Tuning a nanobody against a Plantibacter ANTAR domain-containing protein

The target was an ANTAR domain-containing protein from Plantibacter: MLTPEDEATAQAIVEELQTWDDVKRRRVLYQLAREVVESNGMNLDSAHAITSVGRTFGVDFMEAAAILRGAAEDVADERGHR

The starting nanobody, numbered sequentially along its chain: EVQLVESGGGLVQPGGSLRLSCAASGYTLILYVTGWYRQAPGKGREFVAAIVAESFTRYADSVKGRFTISRDNSKNTVYLQMNSLRAEDTAVYYCAALSLVGGLRLYWGQGTQVTVSS

Predicted starting complex, target first:
């Protein structure tokens, strides 16, 4: 359970995130998705994590899933091509 | 639970440099906003710097141009490079991490003392 001071700190961080416009939210979520794919691969846990972070940023589930899919494709292209 | 361990504090002369480290255990910091706060004697805890993803950073005005926050995901560690240190930077520095997943869980390290003195 957060102390009042910790709750205020967490709220201040959330308020900062909520000042982001849609372009910035999507760019940050895309970069997080790339980092998750690079470290953990594309799997159900990665999808749940990224869509949950999307909810925190105000990016709907389907958009977050699309961003993750694009990031996974980009990572795969960079590691190899065909 | 995330556990955060700070290191790198110490005594340094004005104009000197220190690099603080915050190593996380138990969980990767990828899905966190991580950063540094500091508390000088008799004062409240003050925001210093934060990072999310690899390059989205924010700094308090009092440290811009002197401090740089960075993250090394392979070591699960966040750094604060402090240059051109001043007496006013003397404080206990705390690493903090806020989960971006689920509820807003905020974690703190135990703090590392930075003392800037002649």
């Amino acid at each position: 359970m957060l102390t009042p001071e910790d709750e205020a700190t967490a709220q201040a961080i959330v308020e900062e995130l909520q000042t982001w416009d849609d372009v910035k939210r999507r760019r940050v979520l895309y970069q997080l998705a790339r980092e998750v794919v690079e470290s953990n691969g594309m799997n159900l846990d990665s999808a749940h994590a990224i869509t949950s972070v999307g909810r925190t940023f105000g990016v709907d589930f389907m958009e977050a899933a699309a961003i993750l899919r694009g990031a996974a494709e980009d990572v795969a292209d960079e590691r190899g091509h065909r | 639970e995330v556990q955060l361990v700070e290191s790198g504090g110490g005594l340094v002369q004005p104009g000197g440099s220190l690099r603080l480290s915050c190593a996380a255990s138990g969980y990767t910091l990828i899905l966190y906003v991580t950063g540094w706060y500091r508390q000088a004697p008799g004062k409240g805890r003050e925001f210093v710097a934060a990072i999310v993803a690899e390059s989205f950073t924010r700094y308090a005005d009092s440290v811009k141009g002197r401090f740089t926050i960075s993250r090394d995901n392979s070591k699960n560690t966040v750094y604060l490079q402090m240059n051109s240190l001043r007496a006013e930077d003397t404080a206990v520095y705390y690493c903090a991490a806020l989960s971006l997943v689920g509820g807003l869980r905020l974690y703190w390290g135990q703090g590392t003392q930075v003392t800037v003195s002649s």

Every structure and binding effect described here is a computational prediction, not a measurement.

The first variant combined I30L, R58S and L100I. Ile30 in CDR1 had rested on the target's Glu35, Arg58 in CDR2 had formed a salt bridge with its Glu16, and Leu100 in CDR3 had lain against its Val53 and Phe57, with a backbone hydrogen bond to Thr56. Predicted affinity fell, so the starting design remained the current lead. Ser58 offered only a hydrogen bond in place of the salt bridge, and Ile100 lost the backbone bond. Either change could have contributed.

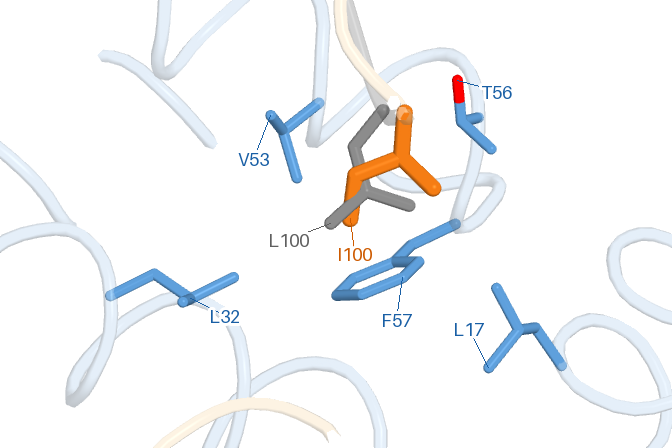
L100I near the target's Val53, Thr56 and Phe57, with the old side chain gray, the new one orange and target residues blue. Each close-up shows one of several predicted models, with close polar atoms joined by dashes; the text counts only contacts that most of the models share.

Next came I30P, L104V and L106V. Ile30 had touched the target's Glu35, while in CDR3 Leu104 had met its Val14 and Leu106 its Asp6 and Thr9. The trio lowered predicted affinity. No reliable pose emerged, leaving no contacts to explain why.

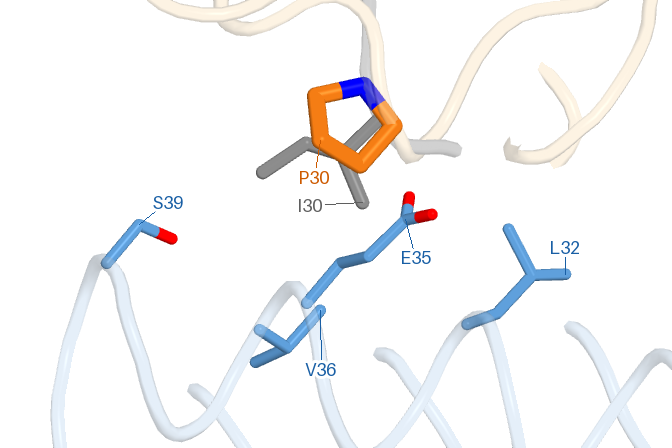
I30P beside the target's Leu32, Glu35 and Val36.

A53G removed a CDR2 methyl group that had sat against the target's Gln31 and Leu32. Predicted affinity held about steady, and alanine stayed. Glycine only grazed those residues and Glu35, suggesting that the methyl contributed little.

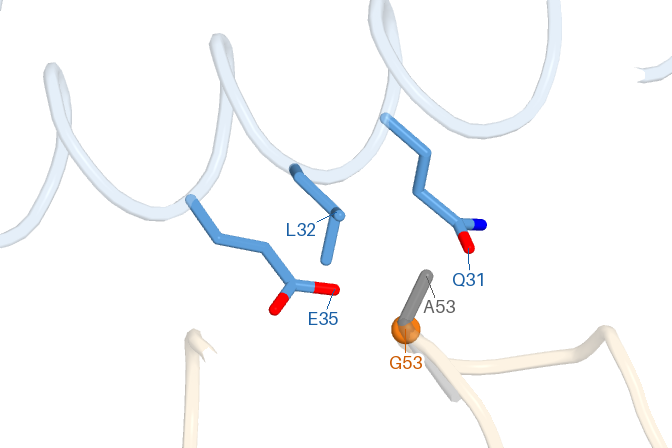
A53G with the target's Gln31, Leu32 and Glu35.

L98R, L100N and R105L changed CDR3 together. Leu98 had lain on the target's Ala10 and Ile13, Leu100 had met its Val53 and Phe57, and Arg105 had lacked a steady partner. Predicted affinity fell sharply. Without a trustworthy pose, the cause was uncertain, though putting polar groups at two hydrophobic contacts was a plausible one.

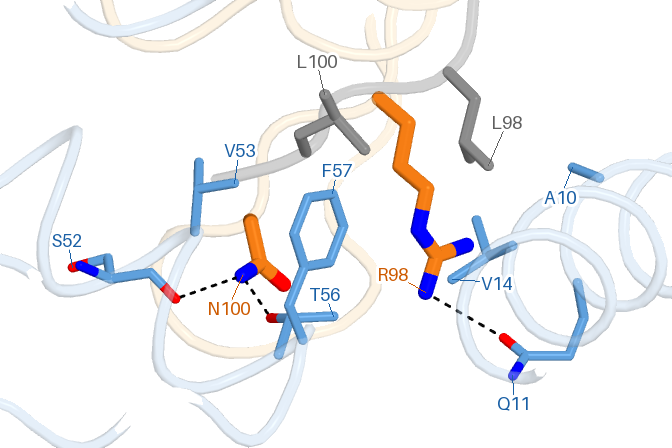
L98R and L100N near the target's Ala10, Val14, Val53 and Phe57.

On its own, L104R replaced the CDR3 leucine touching the target's Val14. Predicted affinity rose, and this variant became the current lead. Arg104 hydrogen-bonded to the target's Gln11. A long, positively charged side chain probably suited this stretch of helix, which also carries several acidic residues.

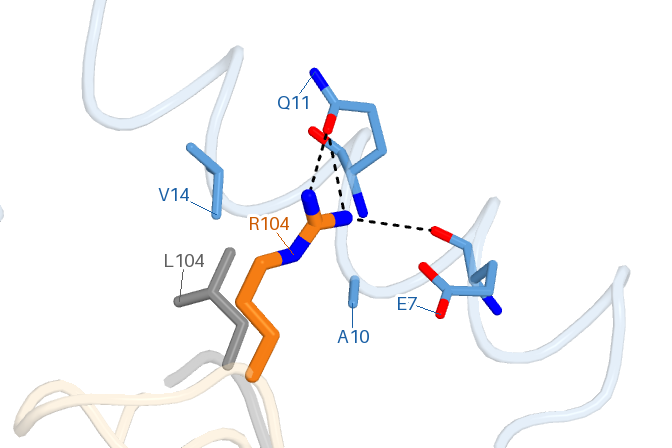
L104R among the target's Glu7, Ala10, Gln11 and Val14.

L100E put an acid where leucine had nestled against the target's Val53 and Phe57. The result was a fall in predicted affinity. Glu100 met the target's Ser52 and hydrogen-bonded to Thr56 but left the hydrophobic pair, and CDR1's contacts rearranged. That nonpolar patch was probably a poor home for a carboxylate.

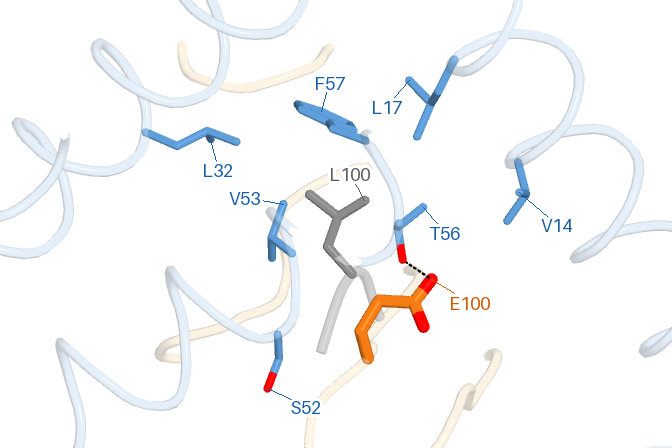
L100E with the target's Ser52, Val53, Thr56 and Phe57.

F56Y added a hydroxyl to the CDR2 ring lying on the target's Arg27, Val28 and Gln31. Predicted affinity hardly moved, and the swap was set aside. Tyrosine kept the contacts with Arg27 and Val28, so the shared aromatic ring seemed to do the work.

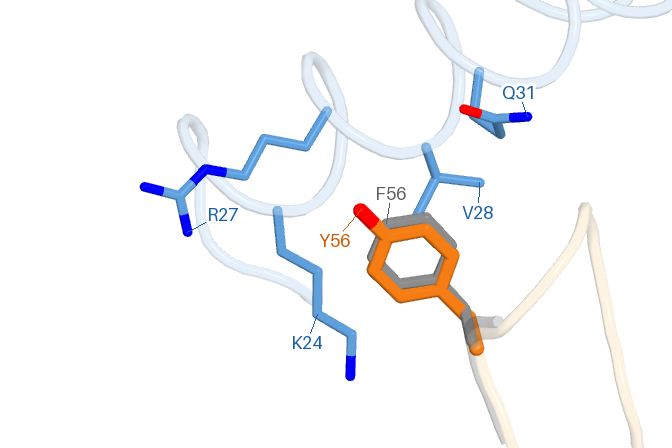
F56Y beside the target's Arg27, Val28 and Gln31.

E54S changed a CDR2 glutamate whose backbone had hydrogen-bonded to the target's Glu35, with the two negative side chains close together. Up went predicted affinity, and the swap joined L104R in the current lead. Ser54 still hydrogen-bonded to Glu35, so the likely benefit was removing repulsion while keeping a polar link.

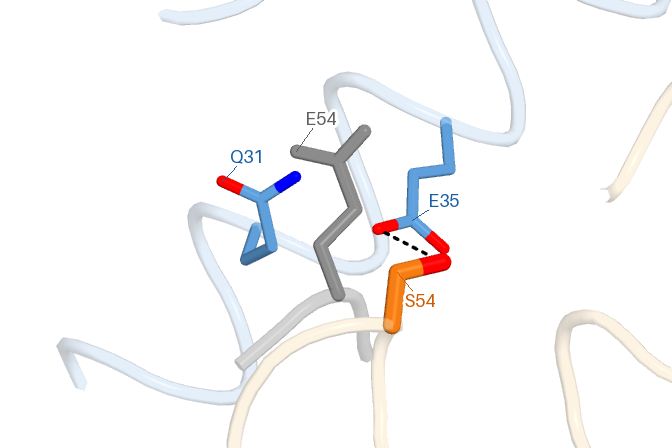
E54S next to the target's Gln31 and Glu35.

With L106N, an amide replaced the CDR3 leucine resting on the target's Asp6 and Thr9. Predicted affinity dropped steeply. Asn106 merely brushed the target's Glu7 and Gln11, and the nanobody's Trp108 lost its hydrogen bond to Asp6. Although its partners were polar, leucine had probably covered their carbon atoms and helped seat this edge of the interface.

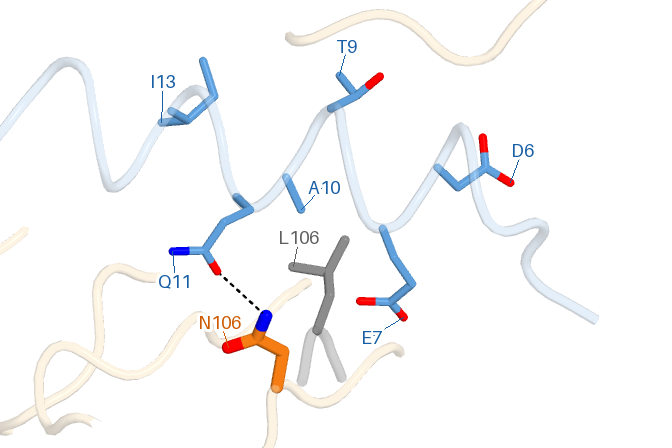
L106N near the target's Asp6, Glu7, Thr9 and Gln11.

Another variant combined F56Y in CDR2 with L98Y and V101L in CDR3. Phe56 had touched the target's Arg27, Val28 and Gln31, Leu98 its Ala10 and Ile13, and Val101 its Ser52. Predicted affinity rose, and all three swaps entered the current lead. Tyr98 extended its reach to the target's Val14, Leu101 met its Ala49, and Arg104 gained a salt bridge with its Glu7. Since F56Y alone had made little difference, the CDR3 swaps were the likelier source, though their shares could not be separated.

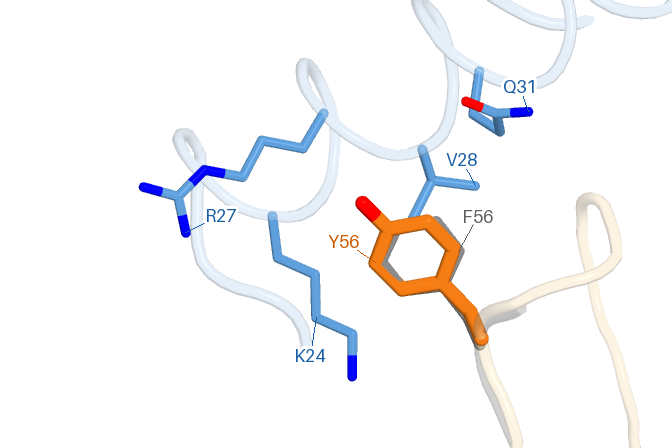
F56Y with the target's Lys24, Arg27, Val28 and Gln31.

S54D, Y98H and L100I followed. Ser54 had hydrogen-bonded to the target's Glu35, Tyr98 had covered its Ala10, Ile13 and Val14, and Leu100 had contacted its Val53, Thr56 and Phe57. A large fall in predicted affinity resulted. The pose was too uncertain to read. Aspartate may have restored the repulsion with Glu35, but no single swap could be blamed.

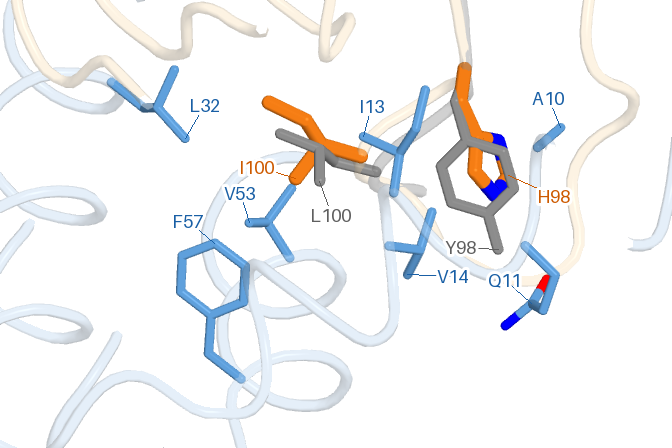
Y98H and L100I near the target's Ile13, Val14, Val53 and Phe57.

L31R, A53S and L106E spanned all three CDRs. Leu31 had leaned on the target's Val36, Ala53 on its Gln31 and Leu32, and Leu106 on its Asp6 and Thr9. Predicted affinity plunged, and no dependable pose was found. Placing charges at two former leucine contacts, including an acid near the target's Asp6, may have been responsible.

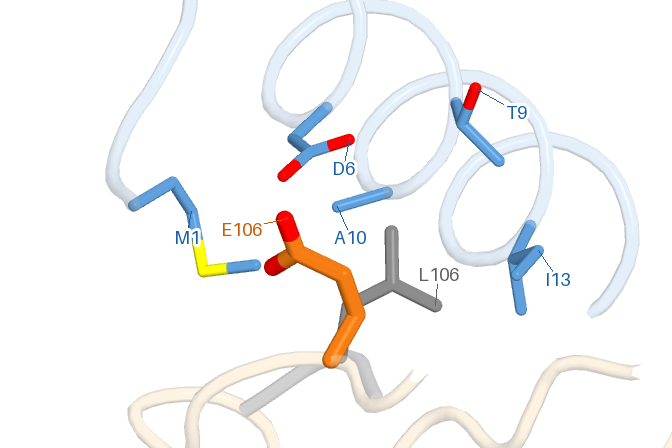
L106E near the target's Asp6 and Thr9, with the variant laid onto the earlier design's pose.

Y98K exchanged the CDR3 ring covering the target's Ala10, Ile13 and Val14 for a flexible, charged chain. This cut predicted affinity heavily. Lys98 kept only Val14, and the nanobody's Arg104 lost its salt bridge. Lysine apparently could not replace a broad surface against that nonpolar helix face.

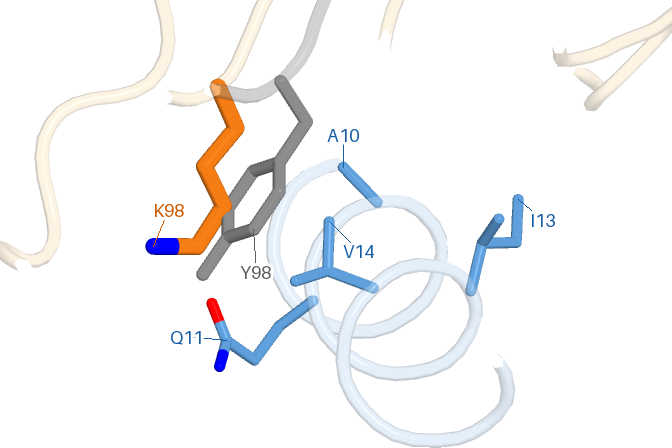
Y98K against the target's Ala10, Ile13 and Val14.

Y98S put a small polar residue in place of the same ring. Predicted affinity again fell a long way. Ser98 reached only the target's Ile13, and the Arg104 salt bridge disappeared here too. A hydroxyl alone was not enough, which suggested that tyrosine's value lay in its nonpolar bulk.

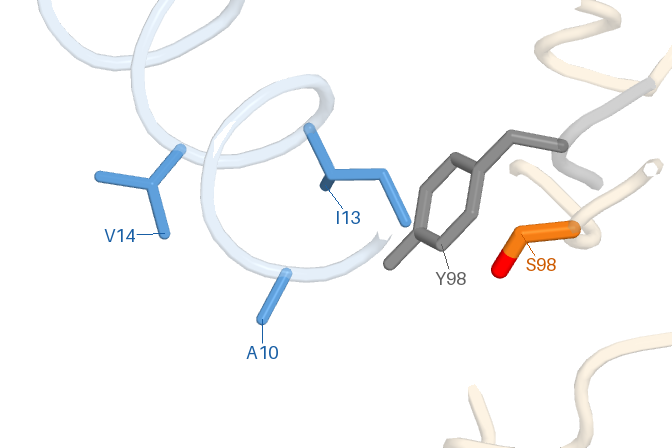
Y98S with the target's Ala10, Ile13 and Val14.

G102S added a side chain to a CDR3 glycine that had just skimmed the target's Thr56. Predicted affinity declined. Ser102 found no steady partner, and Arg104 lost its salt bridge with the target's Glu7. Glycine may have allowed a loop shape that positioned the arginine.

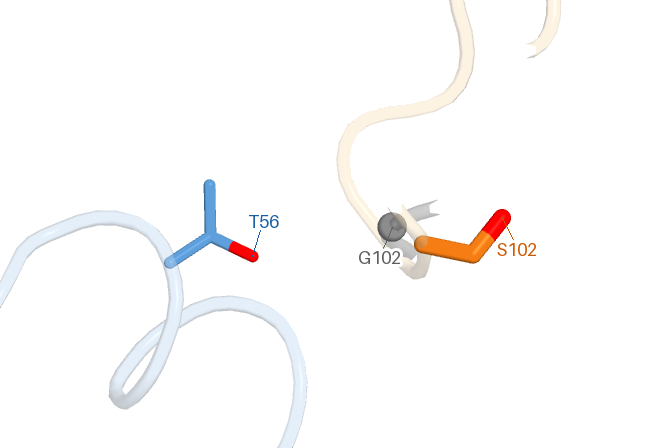
G102S near the target's Thr56.

Y56F took the hydroxyl off the CDR2 ring touching the target's Arg27 and Val28. Predicted affinity was essentially unchanged, so the current lead kept tyrosine. Phenylalanine made both contacts and added Gln31, again suggesting that either ring would serve.

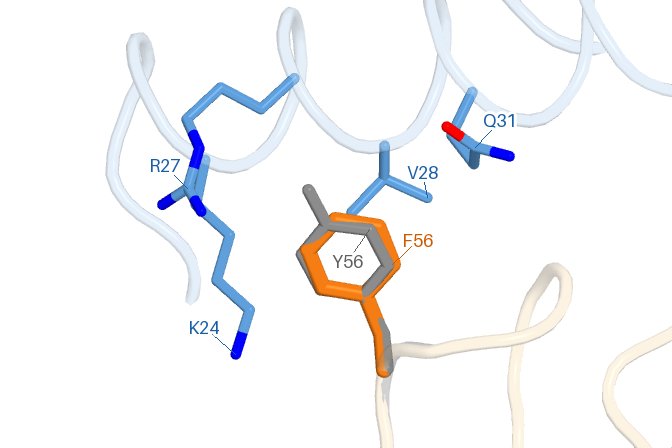
Y56F beside the target's Arg27, Val28 and Gln31.

A53H enlarged the CDR2 residue tucked against the target's Gln31 and Leu32. The swap brought predicted affinity down. His53 hydrogen-bonded to the target's Glu35 but left Leu32, and the nanobody's Ser54 lost its own bond to Glu35. With glycine tolerated here, the larger ring had probably crowded a spot suited to small residues.

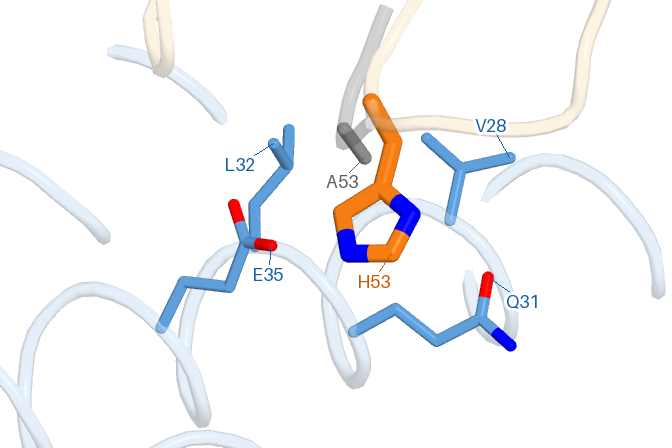
A53H among the target's Gln31, Leu32 and Glu35.

The best design overall carried E54S, F56Y, L98Y, V101L and L104R. It had a confidently modelled interface and far higher predicted affinity than the start.

Its sequence was: EVQLVESGGGLVQPGGSLRLSCAASGYTLILYVTGWYRQAPGKGREFVAAIVASSYTRYADSVKGRFTISRDNSKNTVYLQMNSLRAEDTAVYYCAAYSLLGGRRLYWGQGTQVTVSS

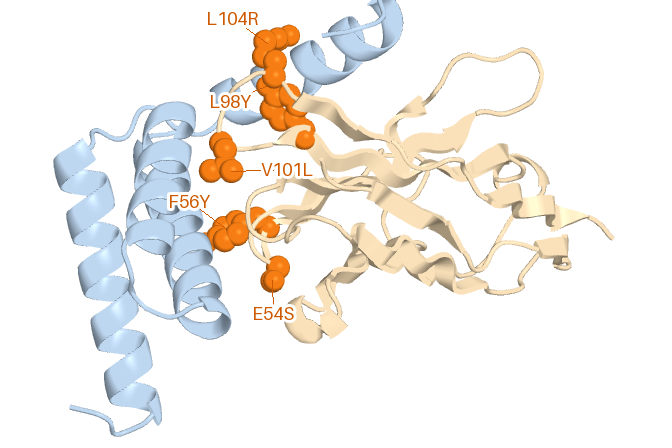
The whole final complex, with the target pale blue, the nanobody pale orange and side chains that differ from the start as orange spheres.

Against this target, the predictions favored nonpolar coverage from CDR3: a broad residue such as Tyr98 over the target's Ala10, Ile13 and Val14, Leu100 on its Val53 and Phe57, and Leu106 on its Asp6 and Thr9. Leu101 reached the target's Ala49, though its own contribution was never isolated. In CDR2, they favored a small residue at 53 and either phenylalanine or tyrosine at 56.

Around those contacts, the predictions favored partners for the target's acids: Arg104 near Glu7 and neutral Ser54 beside Glu35. The best design also retained salt bridges from Arg58 to the target's Glu16 and from framework Arg71 to its Glu35, along with Trp108's hydrogen bond to its Asp6. The choices to avoid, by these predictions, were an acid at nanobody position 54 or 100, lysine or serine at 98, a polar replacement for Leu106, bulk at 53 and serine in place of Gly102.